# Design review: an antibody Fv against tubulin-specific chaperone A

The target is tubulin-specific chaperone A from Chlorella.

Target sequence: MSDEDKRSLKVKAGVVKRLRKELDMYAAEVATETAKVQQLRDAGADPHDIKYQENILAESSAMLPDTRQRLEEAFRELQGLVEELGDGLAGSEELVQAEEQIAAVQPLFA

Starting Fv, numbered sequentially along each chain: VH: EVQLQESGPSLVKPSQTLSLTCSVTGDSISGKAWSWIRKFPGNKLEYMGYIDYEGLASYHPSLKSRISITRDTSKNQHYLQLSSVTTEDTATYYCANLRGEYWGEGTLVTVSA VL: DIVLTQSPATLSVTPGDSVSLSCRASQSVKSYLHWYQQKSHESPRLLIKYANLLMSGIPSRFSGSGSGTDFTLSINSVETEDFGMYFCQQSLKSISTFGGGTKLEIK

Backbone model:
């Protein structure tokens, strides 16, 4: 029971940690591609080249809402598990890690 | 999950046209861009060209006179044609999405008399 | 064309070693430089986009750095699954080019 509960906390906290990194990665990718679109516009590049780069940016930008939604789902699941198991696992490494992930994500979802 | 699969002949004679198909599953090819890349013996990679979201192709300058990249959105496939092949066109041919995240398994095409 | 020169051509190491692979561009590609891994009989696998953005599912022992003309792929504590070919690619131009590759092999 306790080992299974610790493993479940570890797995769900890991999902949150991974999705946080993915969201940051897509955000940074979008920022880089936004800069390239602006550079092409400022240089007066061929409209076809600008539209091509705008579509690259749009593909990357579409990843943000999907990743954010998956992160929210994983975050809510982890919150629920910590609430269920917190008293029984107080002080455990797995609970501490789970609480750290919750604290890091909480500002995104109020 | 997006998957890409190349298909076509593994042996082509010099002066013939090499024709390959990339079949895409798990996503629509319409409104997205798709590339062809080849790897020569000796591990040299060459980006051959791409077809954009509107169906307009762009090609490597060295191939421009003999390459064609097209698509059929109803079959969810895109195609490579390379005319007037020589033994120097012997390579493994890959299709990929423009972002480079999804690649086909590759298909070895040998050009030999 | 923008030429990407990778060095060394071959790098022989023991698992646990940390290594750096170099990619030098013939002209500035700003941050539009990407890294791929290709193991024997496999398709290329995108590791890093835009010089330093690690792709989802790639181990954190991989990292990238550089801008302009000089770029580095670093592997901290090489593991046995890391052996294979590594290629850099520039996307400053929409028709991109690849480096000649670095073979990472067991010593």
């Amino acid at each position: 029971m306790s080992d299974e509960d610790k493993r479940s906390l570890k797995v769900k906290a890991g999902v949150v940690k991974r999705l946080r990194k993915e969201l940051d990665m897509y955000a940074a990718e979008v920022a880089t591609e936004t800069a390239k679109v602006q550079q092409l516009r400022d240089a007066g590049a061929d409209p076809h080249d600008i539209k091509y780069q705008e579509n690259i940016l749009a593909e990357s930008s579409a990843m943000l809402p999907d990743t954010r939604q998956r992160l929210e789902e994983a975050f809510r699941e982890l919150q629920g598990l910590v609430e269920e198991l917190g008293d029984g696992l107080a002080g455990s490494e797995e609970l501490v890690q789970a609480e750290e992930q919750i604290a890091a994500v909480q500002p995104l979802f109020a | 999950e997006v998957q890409l699969q190349e298909s076509g002949p593994s042996l082509v004679k010099p002066s013939q046209t090499l024709s390959l198909t990339c079949s895409v599953t798990g996503d629509s090819i319409s409104g997205k861009a798709w590339s062809w890349i080849r790897k020569f013996p000796g591990n040299k990679l060459e980006y051959m060209g791409y077809i954009d979201y509107e169906g307009l192709a762009s090609y490597h300058p060295s191939l421009k006179s003999r390459i064609s990249i097209t698509r059929d959105t109803s079959k969810n496939q895109h195609y490579l044609q390379l005319s007037s092949v020589t033994t120097e066109d012997t390579a493994t041919y890959y299709c990929a999405n423009l972002r480079g995240e999804y690649w086909g398994e590759g298909t070895l095409v040998t050009v030999s008399a | 064309d923008i030429v990407l020169t990778q060095s060394p051509a071959t790098l022989s190491v023991t698992p646990g070693d940390s290594v750096s692979l170099s990619c030098r561009a013939s002209q500035s590609v700003k941050s539009y430089l990407h890294w791929y891994q290709q193991k024997s009989h496999e398709s290329p696998r995108l590791l890093i986009k835009y010089a330093n953005l690690l792709m989802s599912g790639i181990p954190s022992r991989f990292s990238g750095s550089g801008s302009g003309t000089d770029f580095t792929l670093s592997i901290n504590s090489v593991e046995t699954e890391d052996f294979g070919m590594y290629f850099c690619q520039q996307s400053l131009k929409s028709i991109s080019t690849f480096g000649g590759g670095t073979k990472l092999e067991i010593k």

All structures and binding outcomes here are computed predictions, not measurements.

## 1. VL Tyr50 to Lys and VL Ser91 to Gly

VL Tyr50 lies against target Glu29, Thr32 and Glu33 and hydrogen-bonds to Glu33, while the backbone of VL Ser91 bonds to target Lys36. With Lys and Gly in their places, the mutant comes out behind in the prediction, and the starting Fv remains the parent sequence.

No reliable bound arrangement emerges. A positive charge may be a poor substitute for the ring, even beside glutamates, but glycine could also loosen CDR-L3.

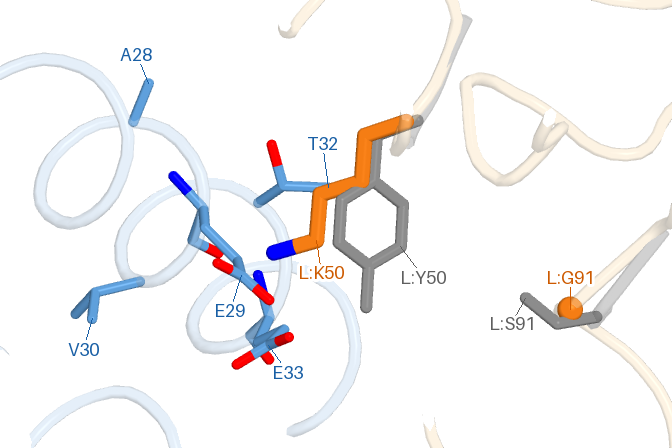
VL Tyr50 to Lys and Ser91 to Gly are overlaid on the parent pose near target Glu29, Thr32 and Glu33, with old side chains gray, new ones orange and target residues blue. Each close-up shows one of several predicted models, with close polar atoms joined by dashes; the text follows the consensus of the predictions, so the two can differ.

## 2. VH Lys32 to Asp and VL Tyr50 to His

Asp replaces VH Lys32, which only grazes target Glu59, and His replaces VL Tyr50 over target Glu29, Thr32 and Glu33. This mutant is a far poorer predicted binder and is dropped.

Its placement is uncertain. Asp may repel Glu59, and the shorter His may miss the bond to Glu33; the effects cannot be separated.

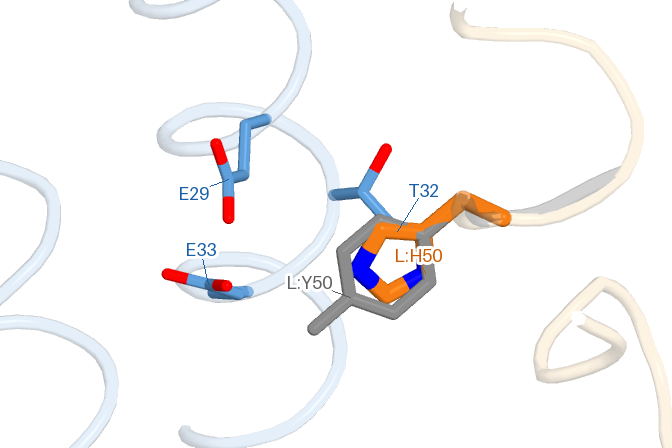
VL Tyr50 to His is overlaid on the parent pose beside target Glu29, Thr32 and Glu33.

## 3. VH Leu98 to Tyr and VL Leu92 to Tyr

Both leucines become tyrosine: VH Leu98 nestles against target Tyr52 and Ile56, and VL Leu92 bonds through its backbone to target Lys36. The result is expected to be a much weaker binder, so the parent sequence stands.

The model finds no convincing pose. One possibility is that tyrosine is too long and polar for the hydrophobic patch under VH Leu98.

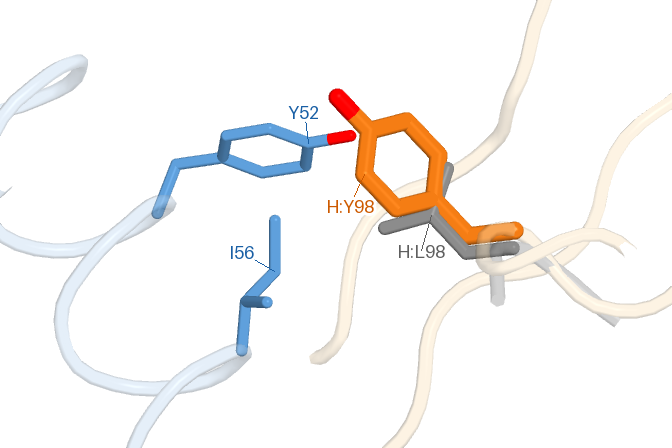
VH Leu98 to Tyr is superimposed on the parent pose with target Tyr52 and Ile56.

## 4. VL Tyr32 to Ile

VL Tyr32, in CDR-L1, spans target Thr32 and Lys36. Swapping it for Ile gives a poorer predicted binder, and Tyr stays.

Ile still meets Lys36 but no longer reaches Thr32. VL Lys30 loses its bond to target Gln39, and the VL Ser91 backbone trades target Lys36 for Gln53. The broad ring probably covers this helix better than a short, branched side chain can.

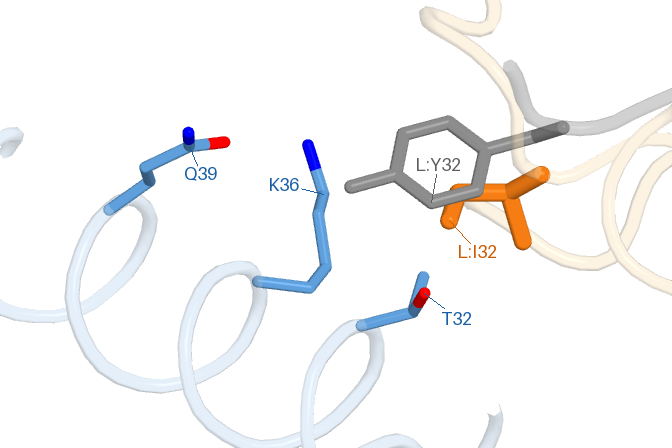
VL Tyr32 to Ile is shown with target Thr32, Lys36 and Gln39.

## 5. VL Lys30 to His

VL Lys30 touches target Gln39 and hydrogen-bonds to it. His in this position comes out behind in the prediction and is not kept.

There is no dependable pose from which to read new contacts. Histidine may lack the reach and flexibility that let lysine find Gln39.

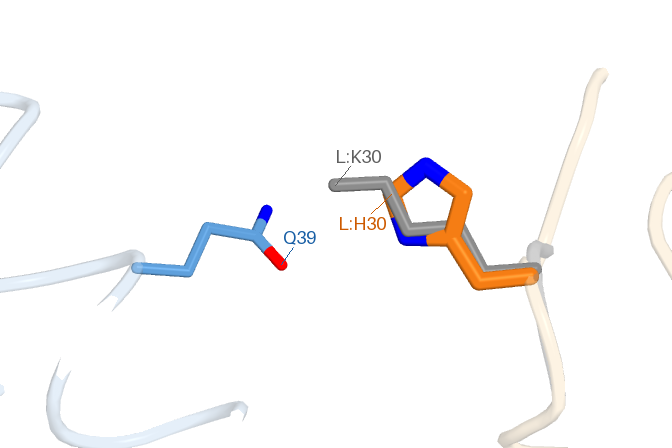
VL Lys30 to His is overlaid on the parent pose next to target Gln39.

## 6. VH Tyr53 to Arg and VL Leu92 to Trp

Arg replaces VH Tyr53, which rests on target Lys51 and Asn55, and Trp replaces VL Leu92, whose backbone bonds to target Lys36. The mutant comes out ahead in the prediction and becomes the parent sequence.

VH Arg53 hydrogen-bonds to Asn55 through both backbone and side chain and extends to target Ala58. VL Trp92 keeps the backbone bond and also leans on Lys36. The salt bridge to target Lys51 passes from VH Glu54 to VH Asp52, while VL Lys30 loses its bond to target Gln39. Either the polar grip on Asn55 or the added cover over Lys36 could explain the gain.

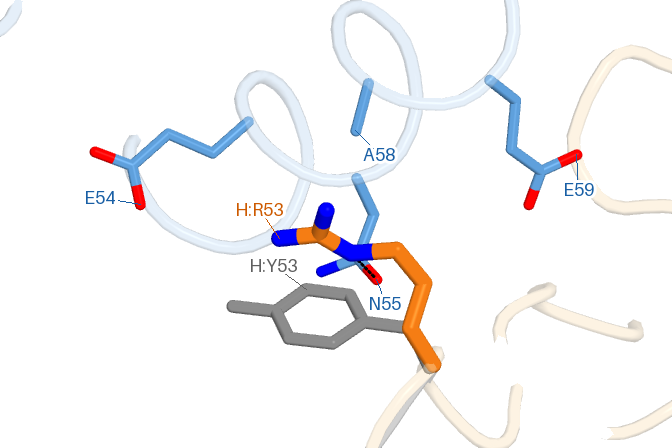
VH Tyr53 to Arg is shown near target Asn55, Ala58 and Glu59, with the earlier binder overlaid on the new pose.

## 7. VH Arg99 to Leu

In the parent sequence, VH Arg99 of CDR-H3 lies against target Glu59. The Leu mutant is expected to be a weaker binder and is set aside.

Leu touches both Glu59 and target Ile56, but contacts fall away elsewhere, including that of VH Lys32 with Glu59. With target Glu29 also nearby, this acidic area probably suits a positive side chain better than a hydrophobic one.

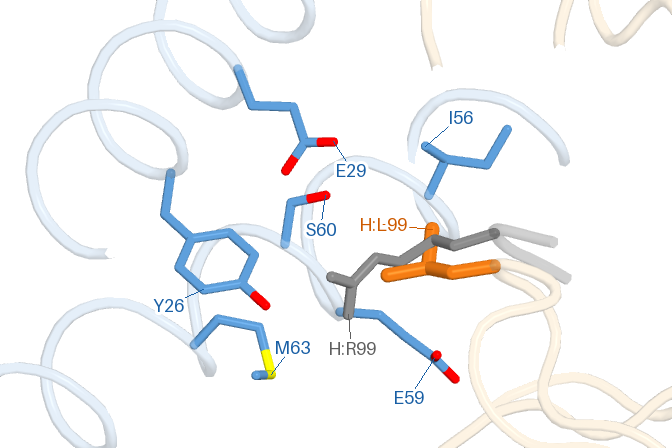
VH Arg99 to Leu appears among target Tyr26, Glu29, Ile56, Glu59 and Ser60.

## 8. VL Ser91 to Thr

VL Ser91 now contacts target Tyr52 as well as bonding through its backbone to target Lys36. Thr comes out about level in the prediction, so Ser is retained.

Thr preserves those interactions and adds a backbone bond to target Gln53. The extra methyl group seems to fit, but the added bond brings no evident benefit.

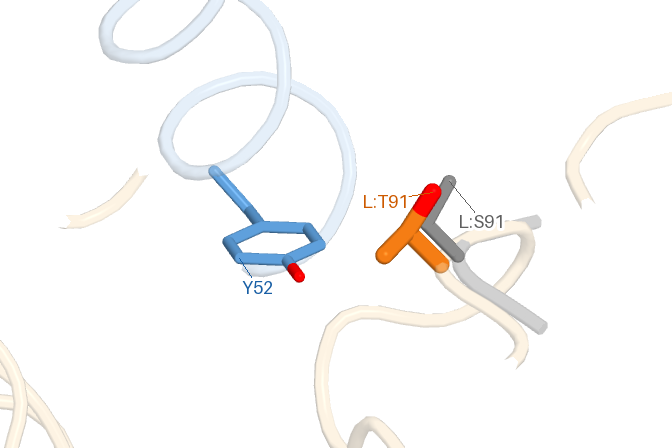
VL Ser91 to Thr is shown beside target Tyr52.

## 9. VL Lys49 to Tyr and VL Trp92 to Glu

Tyr replaces framework residue VL Lys49, which forms a salt bridge with target Glu29, and Glu replaces VL Trp92 alongside target Lys36. The pair falls far behind in the prediction and is discarded.

VL Tyr49 hydrogen-bonds to Glu29, and VL Glu92 gains a salt bridge to Lys36. That new ion pair apparently cannot make up for losing the charge beside Glu29, the tryptophan's surface, or both.

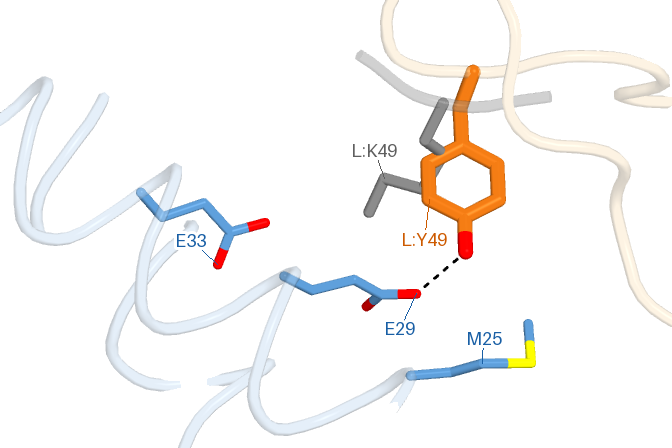
VL Lys49 to Tyr is shown with target Met25, Glu29 and Glu33.

## 10. VH Tyr50 to Leu and VL Ser94 to Ile

VH Tyr50 and VL Ser94 both touch target Tyr52, and the serine's backbone bonds to target Asp49. With Leu and Ile respectively, predicted binding is essentially unchanged, and neither swap is adopted.

Both new side chains still meet Tyr52, suggesting that its ring accepts aliphatic neighbours. The Asp49 bond disappears, as do the bonds from VH Arg53 to target Asn55. VH Glu54 may compensate by engaging target Asn55 and Lys51.

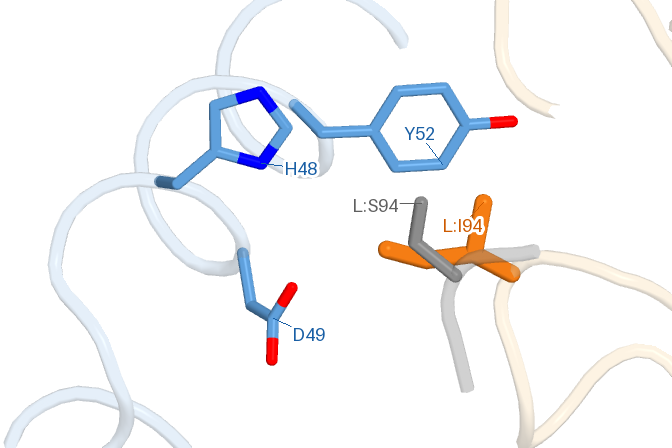
VL Ser94 to Ile appears with target His48, Asp49 and Tyr52.

## 11. VH Glu101 to Asp and VL Ser56 to Asn

VH Glu101, close to the like-charged target Glu29, shortens to Asp. VL Ser56, which bonds to target Glu22 and touches Met25, becomes Asn. The mutant is expected to bind about as well as the parent sequence, which stays.

VH Asp101 makes no lasting target contact, and VL Asn56 keeps only Met25. Relief of charge repulsion may offset the lost Glu22 bond, or both may matter little.

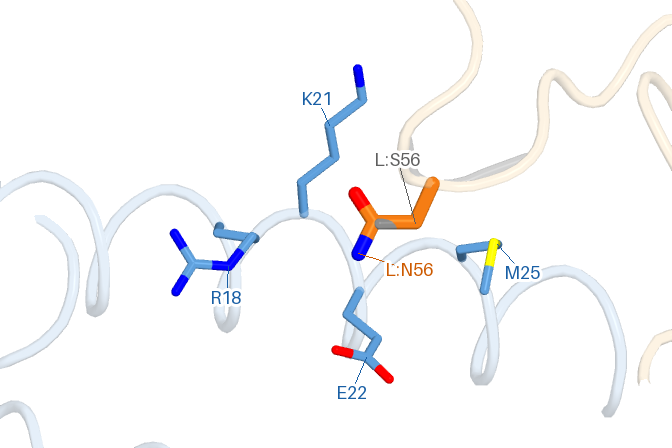
VL Ser56 to Asn is shown near target Arg18, Lys21, Glu22 and Met25.

## 12. VH Leu98 to Tyr and VL Leu53 to Phe

Tyr replaces VH Leu98 against target Tyr52, Asn55 and Ile56, while Phe replaces VL Leu53 against target Met25, Ala28 and Glu29. This is a poorer predicted binder, and both leucines remain.

The Fv shifts on the target. VH Tyr98 retains only Ile56, VL Phe53 exchanges Glu29 for target Asp24, and VH Tyr50 leaves target Tyr52. The larger rings may push the Fv out of register. Both mutants carrying VH Tyr98 fare worse, though neither isolates it.

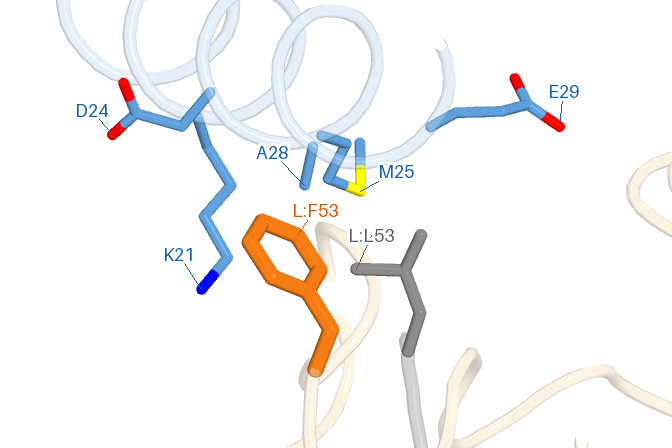
VL Leu53 to Phe is shown with target Asp24, Met25, Ala28 and Glu29.

## 13. VH Lys32 to Asn and VH Ala33 to Lys

These CDR-H1 neighbours both engage target Glu59, VH Lys32 by resting on it and VH Ala33 through a backbone hydrogen bond. Changing them to Asn and Lys gives a much poorer predicted binder, which is not carried forward.

Its bound position is unresolved. The loop's net charge is unchanged, so the cause may be crowding where alanine sat, or a charge moved to a less useful place.

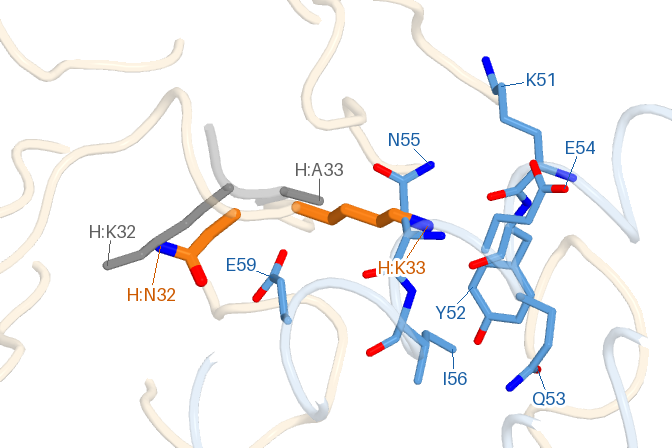
VH Lys32 to Asn and Ala33 to Lys are overlaid on the parent pose near target Tyr52, Asn55, Ile56 and Glu59.

## 14. VH Tyr50 to Phe and VH Arg53 to Tyr

VH Tyr50, next to target Tyr52, loses its hydroxyl, and VH Arg53, which bonds to target Asn55 and touches Ala58, reverts to Tyr. The prediction puts this mutant far behind, leaving the parent sequence in place.

VH Phe50 still contacts Tyr52, while VH Tyr53 touches Asn55 without hydrogen-bonding. VL Leu53 and VL Met55 also lose target Met25. The missing Asn55 bonds are unlikely to be the whole explanation, since mutant 10 loses them and stays level.

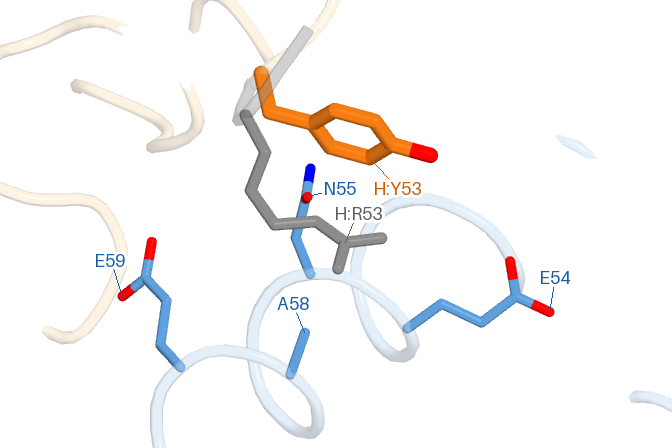
VH Arg53 to Tyr is shown with target Glu54, Asn55, Ala58 and Glu59.

## 15. VH Arg53 to Tyr and VL Met55 to Glu

The same reversion beside target Asn55 is paired with Glu in place of VL Met55, which lies against target Met25. The mutant is expected to be a far weaker binder and is rejected.

It cannot be placed with confidence. A carboxylate probably suits the nonpolar Met25 badly, particularly on a helix carrying target Glu22 and Glu29. Both reversions hint that VH Arg53 matters, but each comes with another swap.

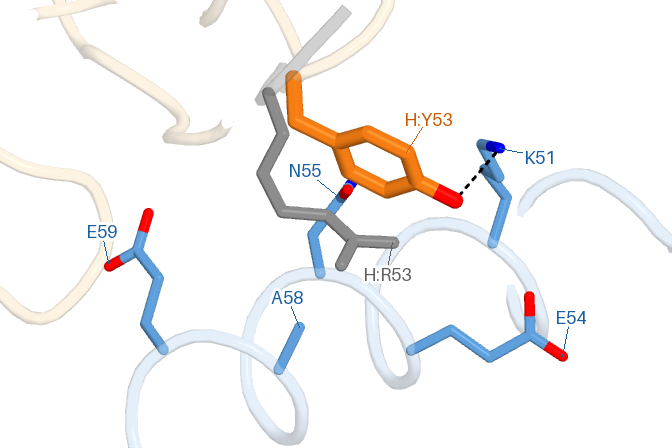
VH Arg53 to Tyr appears near target Lys51, Asn55 and Ala58.

## 16. VL Ser91 to Asp

Asp replaces VL Ser91, which touches target Tyr52 and makes a backbone bond to target Lys36. The mutant is a better predicted binder and takes over as the parent sequence.

VL Asp91 keeps those contacts and adds a hydrogen bond to Tyr52, with no contact changes elsewhere. The gain belongs to this swap alone. Its carboxylate probably accepts a bond from the tyrosine hydroxyl, an interaction neither Ser nor Thr makes here.

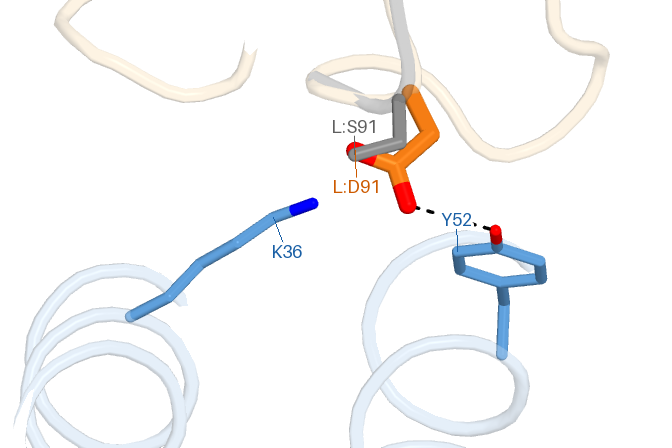
VL Ser91 to Asp is shown with target Lys36 and Tyr52.

## 17. VL Trp92 to Asn and VL Ser94 to Thr

VL Trp92, now against target Lys36 and Leu40, becomes Asn. VL Ser94, which bonds to target Asp49 and touches Tyr52, becomes Thr. Together they come out ahead in the prediction, and both enter the parent sequence.

VL Asn92 keeps the backbone bond to Lys36 and trades ring packing for a side-chain bond to it. VL Thr94 preserves the Asp49 bonds and the Tyr52 contact. VH Ser58 gains a bond to target Lys51, while VL Lys93 loses its salt bridge to Asp49. A compact polar partner may suit Lys36 better than a bulky ring, though Thr could contribute too.

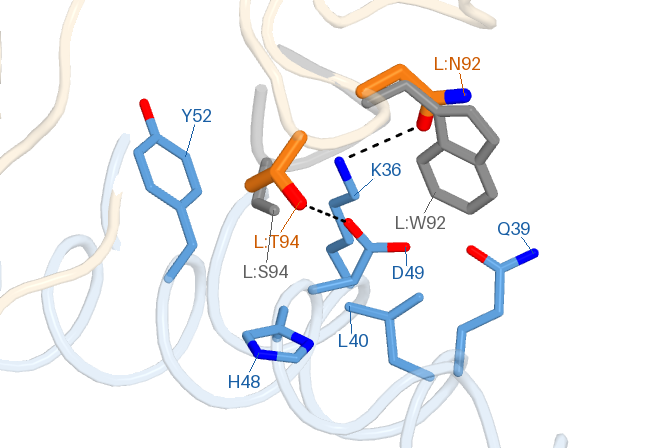
VL Trp92 to Asn and Ser94 to Thr are shown with target Lys36, Leu40, Asp49 and Tyr52.

## 18. VL Ser31 to Lys and VL Ser96 to Gly

Neither VL Ser31 nor VL Ser96 touches the target consistently. Swapping them for Lys and Gly leaves the prediction about even, and the parent sequence is kept.

VL Lys31 reaches target Thr32, while VL Gly96 still has no stable contact. The added touch, without a charge pair or hydrogen bond, seems to offer little.

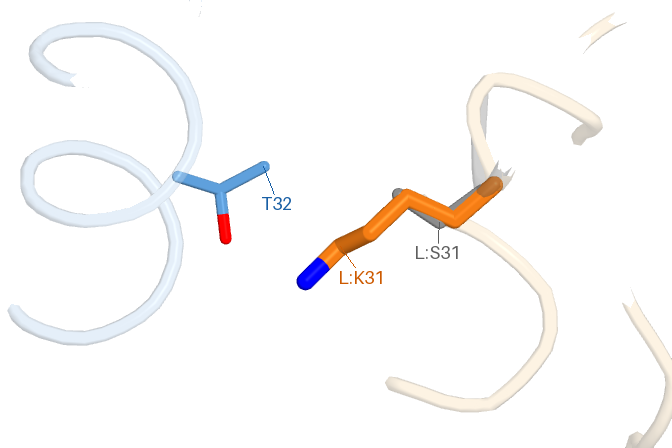
VL Ser31 to Lys is shown beside target Thr32.

## The final design

Mutant 17 is the best overall and is expected to be a far stronger binder than the starting Fv. Its net swaps are VH Tyr53 to Arg, VL Ser91 to Asp, VL Leu92 to Asn and VL Ser94 to Thr.

Final sequence: VH: EVQLQESGPSLVKPSQTLSLTCSVTGDSISGKAWSWIRKFPGNKLEYMGYIDREGLASYHPSLKSRISITRDTSKNQHYLQLSSVTTEDTATYYCANLRGEYWGEGTLVTVSA VL: DIVLTQSPATLSVTPGDSVSLSCRASQSVKSYLHWYQQKSHESPRLLIKYANLLMSGIPSRFSGSGSGTDFTLSINSVETEDFGMYFCQQDNKTISTFGGGTKLEIK

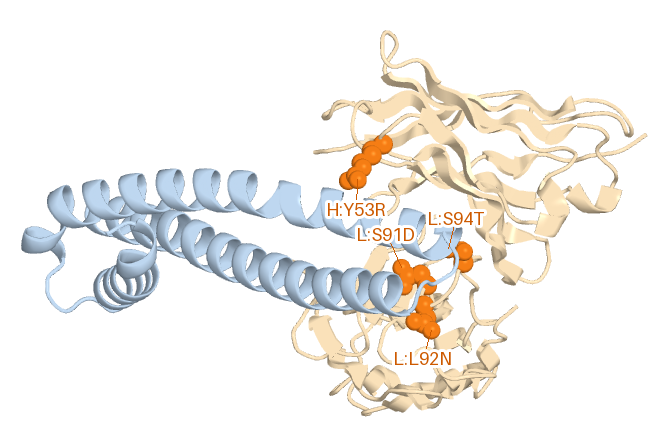
The whole final complex has the target in pale blue, the binder in pale orange and the side chains that differ from the start as orange spheres.

## What this target wants from a binder

The predictions favor compact polar residues in CDR-L3. The clearest case is VL Asp91, bonding to target Tyr52. VL Asn92 at target Lys36 and VL Thr94 at target Asp49 are supported as a pair. In CDR-H2, they lean toward VH Arg53 along target Asn55 and Ala58, although that swap is never tested alone.

Around target Glu29, Glu33 and Glu59, they favor keeping the positive charges of VH Arg99 and probably VL Lys49 and VH Lys32. They also prefer the rings of VL Tyr32 over target Lys36 and, less certainly, VL Tyr50 at target Glu33. Medium-sized nonpolar side chains appear to suit the hydrophobic patches: VH Leu98 on target Tyr52 and Ile56, and VL Leu53 and Met55 on target Met25.

Single swaps argue against Leu at VH 99, Ile at VL 32 and His at VL 30. Paired swaps more tentatively warn against bulk at VH 33, VH 98 and VL 53, and against acids at VH 32 and VL 55.